Shaping a minibinder against a GRAM domain-containing protein

The target is a GRAM domain-containing protein from Actinomycetes, or possibly just one domain of it. The binding site takes in several strands, the loops around them, a short stretch of helix and the start of the chain.

Target sequence: MGIWTREPTLDDGENVTWRRPANRTQGGRAVGGTLYLTSTRLRFEPNRMDALMGGRSWSAPRTSVTAVGTEARTGGLFDGGMRNRLRVDLREGAPELFVVGKLDETIETLRAALG

The starting design is a 63-residue minibinder: PMYLTKDDMVNQIANYYYFFAKKGEPKKAKGLAAYLAKVMKAPEDYEVEEEKLEKIMDDIFSQ

Predicted starting complex, target first:
């Protein structure tokens, strides 16, 4: 665990099963951190610098995720829009967008786990 | 260990650059711009181990 990476606070009995560096779109910028899949939730934790810059933790129950796919790039310079992004659709609320490496592999992994 | 891809690094470094440039921290901003340029020139499959990137960022943020 590096000094910039933050572990999520887990519920009792919750275990991390997969993680990957990610940049979450938050209010017009891409917040650097780590995307975690756990036994019960999809979670995002900003790294320490990003948290100091106003980046926020985020999570949702696995059961609230309705789809995982690709959001086409928009050309946005600071919000992650220069790249295609991981799109996480939720039962309620707006979709979440993440820049991740190996996007197609990440989508396949999440679909298999959440499906 | 986790590795960060070119995509991961470009987004993070660009946002740190913007933050420190607006804050009036020109040495940090200059270091970030230089490292961003290096990462942008790298091959598309370029990756950096998380711990190594953290050391690079620590050095820049110490400016």
């Amino acid at each position: 665990m590096g000094i910039w990476t933050r572990e999520p606070t887990l519920d009792d009995g919750e275990n991390v099963t997969w993680r990957r560096p990610a940049n979450r779109t938050q209010g017009g910028r891409a917040v650097g951190g780590t995307l975690y899949l756990t036994s019960t939730r999809l979670r995002f934790e900003p790294n320490r610098m990003d948290a100091l810059m106003g980046g926020r933790s985020w999570s949702a129950p696995r059961t609230s995720v309705t789809a995982v796919g690709t959001e086409a790039r928009t050309g946005g310079l600071f919000d992650g829009g220069m790249r295609n992004r991981l799109r996480v659709d939720l039962r309620e609320g707006a979709p979440e967008l993440f820049v991740v490496g190996k996007l197609d592999e990440t989508i396949e992994t999440l679909r298999a786990a959440l499906g | 260990p986790m590795y960060l891809t070119k995509d991961d690094m470009v987004n993070q470094i660009a946002n740190y650059y913007y933050f420190f440039a607006k804050k009036g921290e020109p040495k940090k901003a200059k270091g970030l711009a230089a490292y961003l340029a290096k990462v942008m020139k790298a091959p598309e499959d370029y990756e950096v181990e998380e711990e190594k990137l953290e050391k690079i960022m620590d050095d820049i943020f110490s400016q």

The binder's first helix lies across the target's strands and loops, while its third helix meets the target's N-terminal segment. All structures and outcomes here come from computed predictions of the complex, and none has been measured. Each trial alters the best design so far, and its substitutions carry forward only if it ranks higher.

The first trial is Q12->E, at a first-helix glutamine that rests against the target's G32. Relative to the starting design, the predicted interaction is weaker. The variant cannot be placed on the target reliably, so its contacts are unknown. One possibility is that a negative charge is unwelcome near the target's D50.

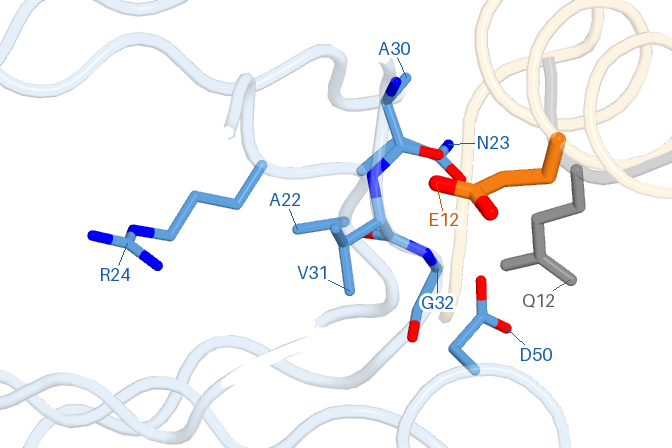
Q12->E overlaid on the earlier design's pose, with the old side chain gray, the new one orange and target residues, including N23, G32 and D50, blue. Each close-up shows one of several predicted models, with close polar atoms joined by dashes; the text goes by what most predictions agree on, which may be fewer bonds.

Next, F19->D replaces a ring that lies against the target's M53. The complex shows essentially unchanged predicted binding. The aspartate only grazes the target's R29 and M53, while elsewhere the binder's D8 gains a salt bridge to the target's R20. The ring may contribute little, or the new bridge may offset its loss.

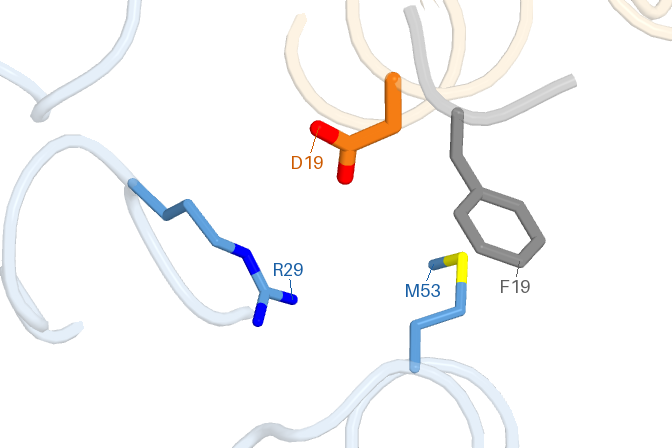
F19->D beside the target's R29 and M53.

In the third helix, E50->Q removes the charge from a side chain that hydrogen bonds to the target's T5. The prediction puts it about level with the starting design. Glutamine makes the same bond, which suggests that this contact does not need a charge.

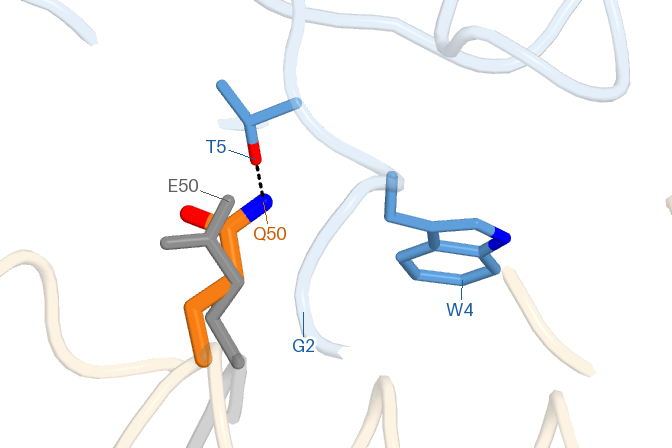
E50->Q with the target's G2, W4 and T5.

The next trial pairs Y16->E with E54->K. The tyrosine hydrogen bonds to the target's N47 and D50 and sits against M49, D50 and M53. The binder's E54 lies along the target's G2, I3 and W4, bonding to the backbone of the latter two. With both substitutions made, predicted affinity is roughly preserved, so neither is kept. The new E16 still bonds to the target's N47 but sits near the like charge of D50, and the lysine only brushes W4. New contacts elsewhere, including a salt bridge from the binder's D8 to the target's R20, may compensate.

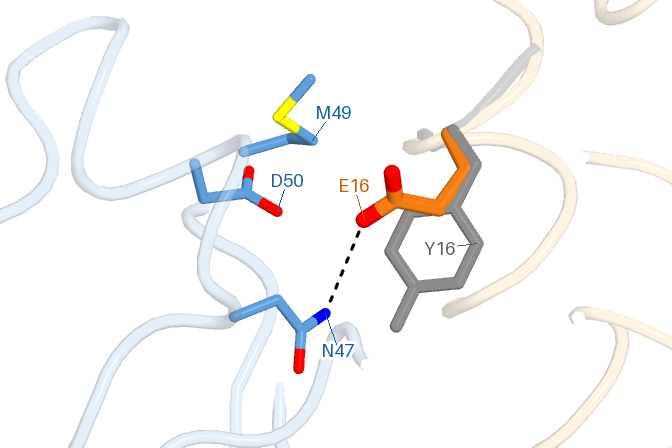
Y16->E near the target's N47, M49 and D50, with the old binder overlaid on the new pose.

D8->Q and Y18->L also come together. The aspartate has a backbone hydrogen bond with the target's N23, and the tyrosine leans on the target's F78. This variant's modelled grip is far tighter than before, and it becomes the best design so far. The glutamine bonds to the backbone of the target's P21 and V99 and rests against N23, while the leucine keeps the F78 contact. An uncharged residue may settle better at position 8, and leucine may fit F78 better, but the trial cannot divide the credit.

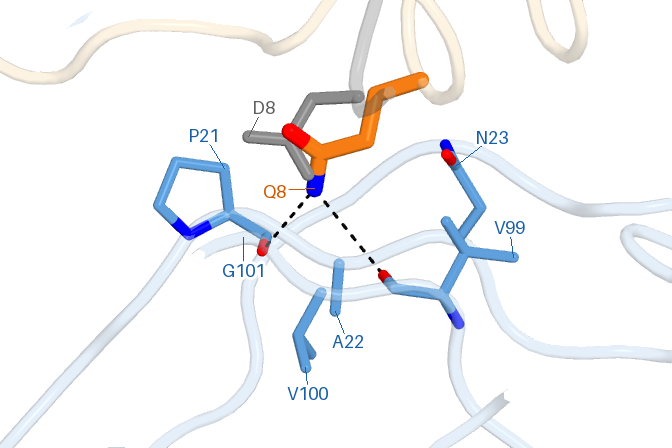
D8->Q among the target's P21, A22, N23 and V99.

E44->D shortens a binder loop residue that forms a salt bridge with the target's R83. According to the model, this probably boosts affinity, and it is carried forward. The aspartate has no stable contact with the target, and the binder's Y16 loses its bond to the target's N47. The contacts do not explain this gain.

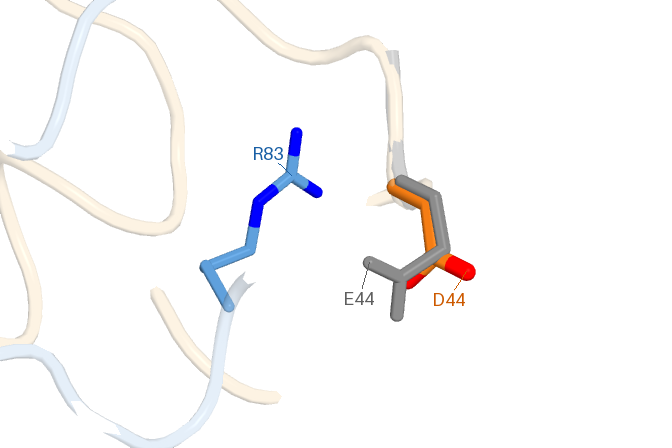
E44->D and the target's R83.

D58->V changes a third-helix residue that now both touches and hydrogen bonds to the target's W4. Compared with the best design so far, the computed interaction is weaker. Valine still touches the tryptophan but cannot make the bond. That loss may be the cost, although several hydrogen bonds along the binder's first helix also rearrange.

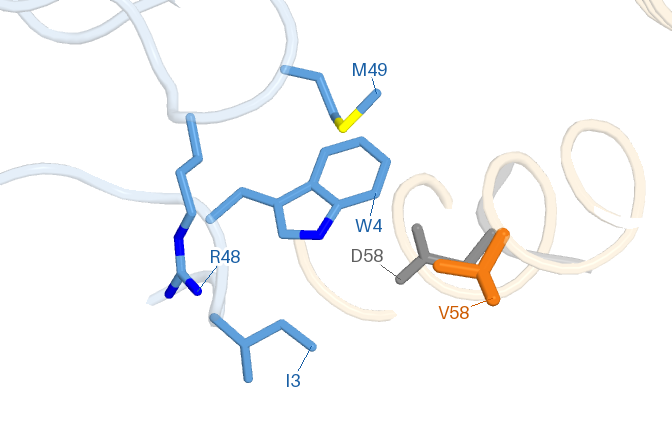
D58->V with the target's I3, W4, R48 and M49.

Another trial combines L18->Y with E54->D. The leucine contacts the target's F78, and the glutamate holds the backbone of the target's I3 and W4. Predicted binding is greatly impaired. The restored tyrosine finds no lasting contact, and the aspartate keeps the bond to I3 but loses the one to W4. The binder's A14 also comes away from F78. A poorer fit at F78, a shorter reach toward W4, or both could be responsible.

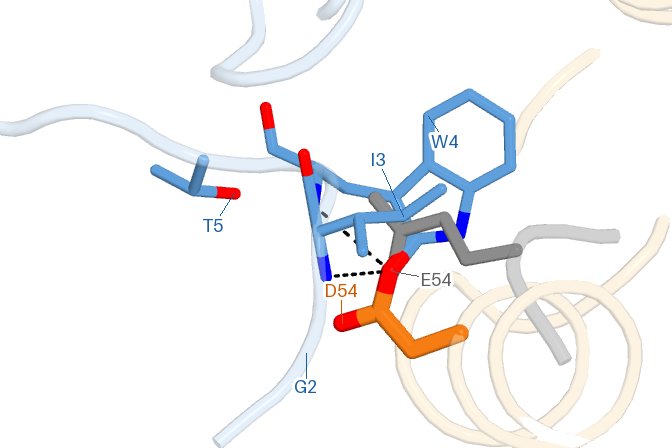
E54->D alongside the target's G2, I3, W4 and T5.

Q8->L exchanges the glutamine that bonds to the backbone of the target's P21 and V99 for a hydrophobic side chain. The prediction ranks it above the best design so far, and the leucine is kept. It nestles among the target's P21, A22, N23 and V99, while the binder's N11 and Q12 gain hydrogen bonds to N23, and its Y16 regains the bond to the target's N47. With proline, alanine and valine around it, this spot seems to reward nonpolar packing more than the glutamine's hydrogen bonds.

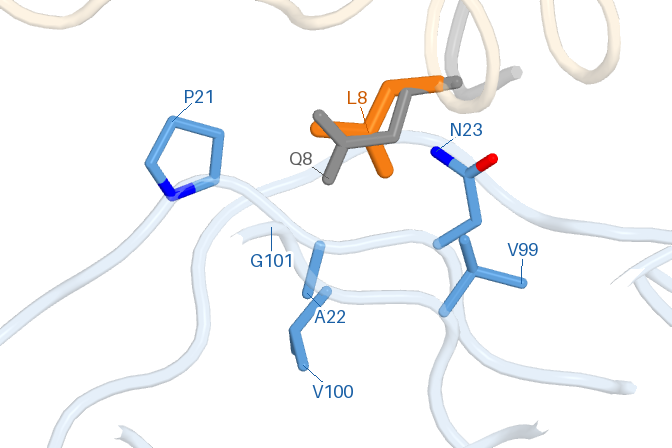
Q8->L among the target's P21, A22, N23 and V99.

Q12->R puts a positive charge where glutamine touches the target's G32 and bonds to N23. Expected affinity holds about steady, so glutamine stays. Arginine keeps both contacts and adds bonds to the backbone of the target's A22 and G33. Those may only repay the cost of immobilizing a long, charged side chain and stripping away its water.

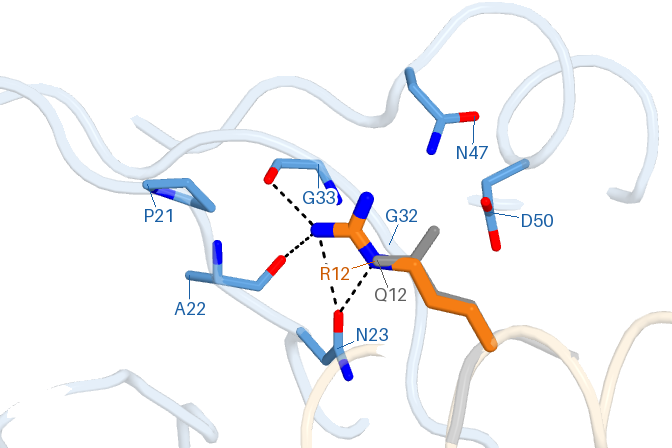
Q12->R with the target's A22, N23, G32 and G33.

D7->L replaces a first-helix aspartate that lies against the target's R83 and forms a salt bridge with it. The model indicates that this probably lowers affinity by a wide margin. Leucine touches the target's R83 and V99 but cannot pair with the charge, and the binder's third helix loses contacts with the target's G2, I3 and W4. Leaving the arginine without an acidic partner is a likely cause.

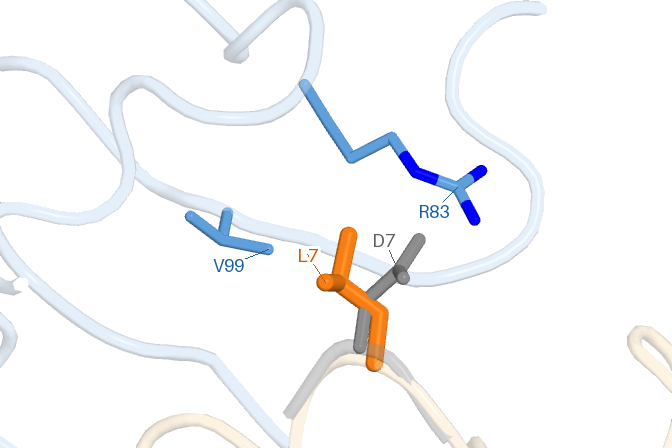
D7->L beside the target's R83 and V99.

D7->Y is then tried with F61->W, changing both that partner of R83 and a third-helix ring that rests on the target's W4 and M49. Together they make the predicted interaction far weaker. Tyrosine touches the target's M82 and R83, with a hydrogen bond in place of the salt bridge, and tryptophan keeps both of the phenylalanine's partners. Losing the charge at position 7 would fit the previous trial, but the larger ring at 61 may share the blame.

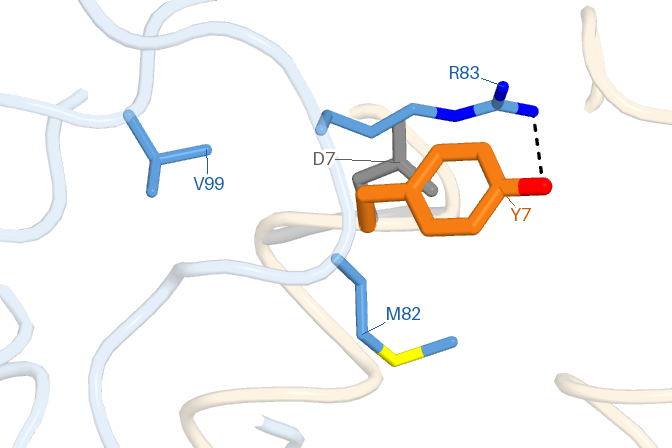
D7->Y with the target's M82, R83 and V99.

D7->E lengthens the acid paired with the target's R83 by one carbon. Modelled binding is about unchanged, and aspartate stays. Glutamate makes only glancing contact with the target's N23, R83 and V99. Since it fares much better than either variant with an uncharged residue here, a negative charge near R83 may matter more than a precisely formed salt bridge.

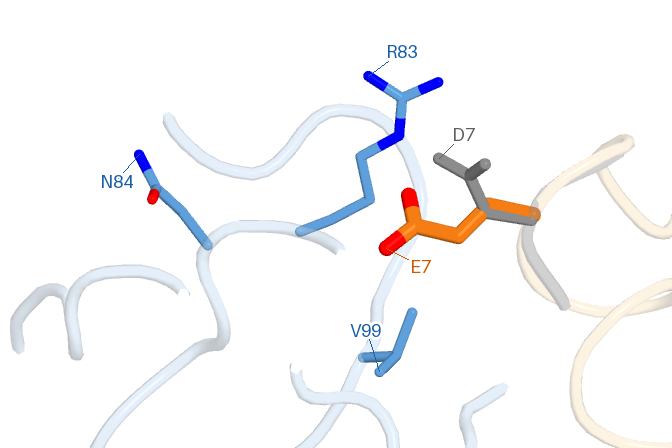
D7->E near the target's R83, N84 and V99.

F61->D swaps the ring lying on the target's W4 and M49 for a small acid. Predicted affinity slips. Aspartate makes no consistent contact, and the binder's F20 shifts from the target's M53 to M49. A short, charged side chain is probably poor cover for this greasy patch.

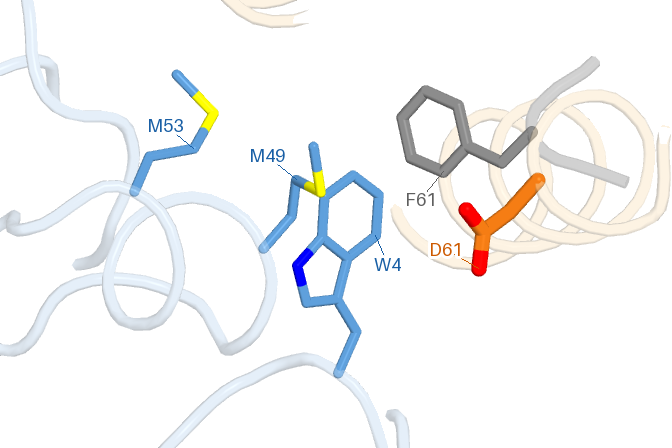
F61->D with the target's W4, M49 and M53.

Back in the first helix, A14->D changes an alanine that sits against the target's F78. The variant's computed grip is far looser than before. Aspartate scarcely meets the ring, and the binder's N15 loses its hydrogen bond to the F78 backbone. A methyl group can lie snugly on an aromatic ring, whereas a carboxylate prefers water and probably unsettles the contact with this loop.

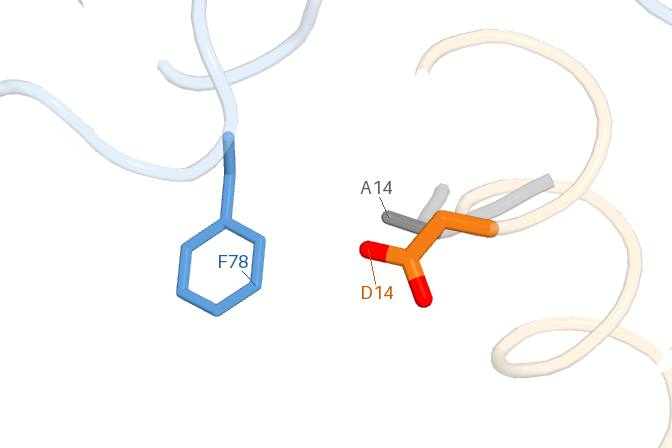
A14->D beside the target's F78.

L8->F enlarges the side chain tucked among the target's P21, A22, N23 and V99. It ranks below the best design so far in the prediction. The ring keeps the first three partners but trades V99 for the target's G32. The binder's Q12 loses its own contact with G32, and both it and N11 lose their bonds to the target's N23. Phenylalanine appears bulky enough to crowd its neighbours.

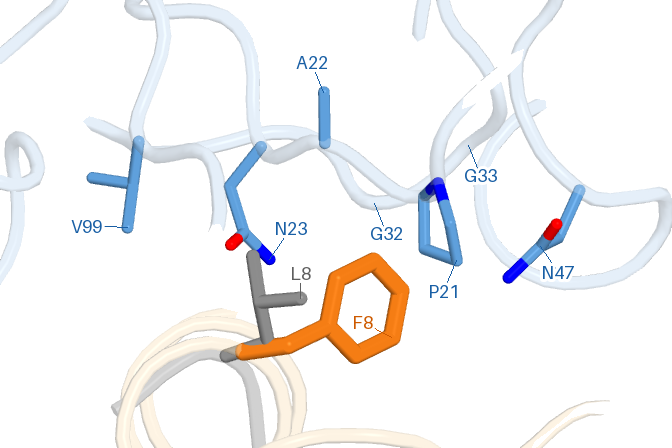
L8->F among the target's P21, A22, N23, G32 and V99.

F61->H puts a smaller, more polar ring in place of the one touching the target's W4 and M49. By the model's estimate, this probably lowers affinity. Histidine, like aspartate, fails to hold a contact with the target, which suggests that the patch calls for a sizeable hydrophobic side chain.

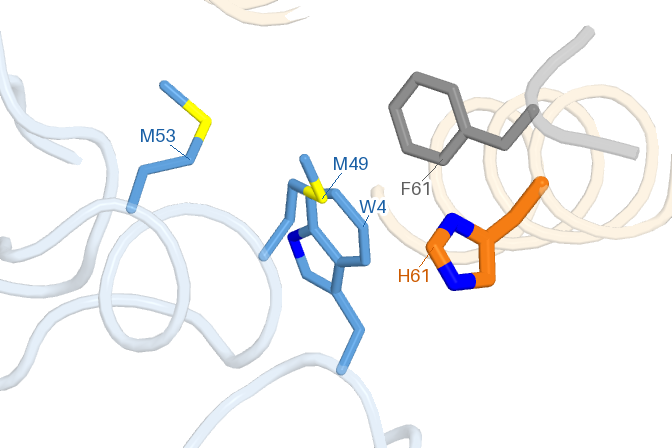
F61->H with the target's W4, M49 and M53.

The best design overall comes from the Q8->L trial. Relative to the start it carries D8->L, Y18->L and E44->D. It ranks far above the starting design, and its interface is predicted with confidence.

Final sequence: PMYLTKDLMVNQIANYYLFFAKKGEPKKAKGLAAYLAKVMKAPDDYEVEEEKLEKIMDDIFSQ

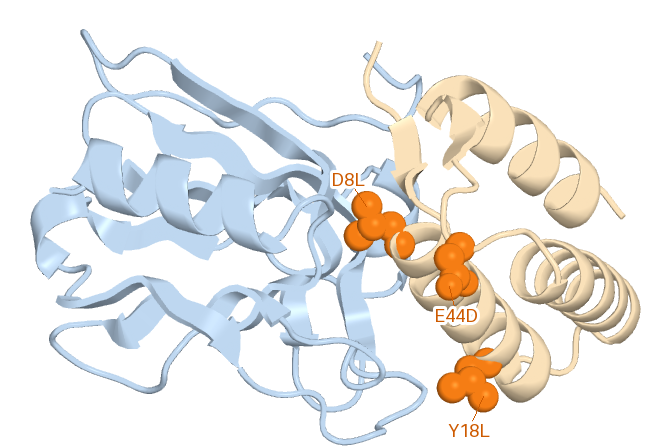
The whole final complex, with the target pale blue, the binder pale orange and the side chains that differ from the start as orange spheres.

Against this target, the predictions favor a first helix with well-sized nonpolar side chains. At binder position 8, leucine fits between the target's P21 and V99 better than polar glutamine or bulky phenylalanine. The target's F78 is best served by alanine at 14 and leucine at 18, though that leucine was only tested alongside other substitutions. Position 7 favors an acid near the target's R83, and position 12 accepts glutamine or arginine bonding to the target's N23.

On the third helix, the predictions favor surrounding the target's W4, with phenylalanine at binder position 61 and aspartate at 58. Glutamate at 54 bonds to the target's backbone there, but the paired trials leave its importance unsettled, as they do for tyrosine at 16. In the binder's loop, aspartate at 44 is preferred for no evident reason, while positions 19 and 50 tolerate the substitutions tried. The changes to avoid, on these predictions, are an acid at 12 or 14, an uncharged residue at 7, a large ring at 8, valine at 58 and a smaller, polar side chain at 61.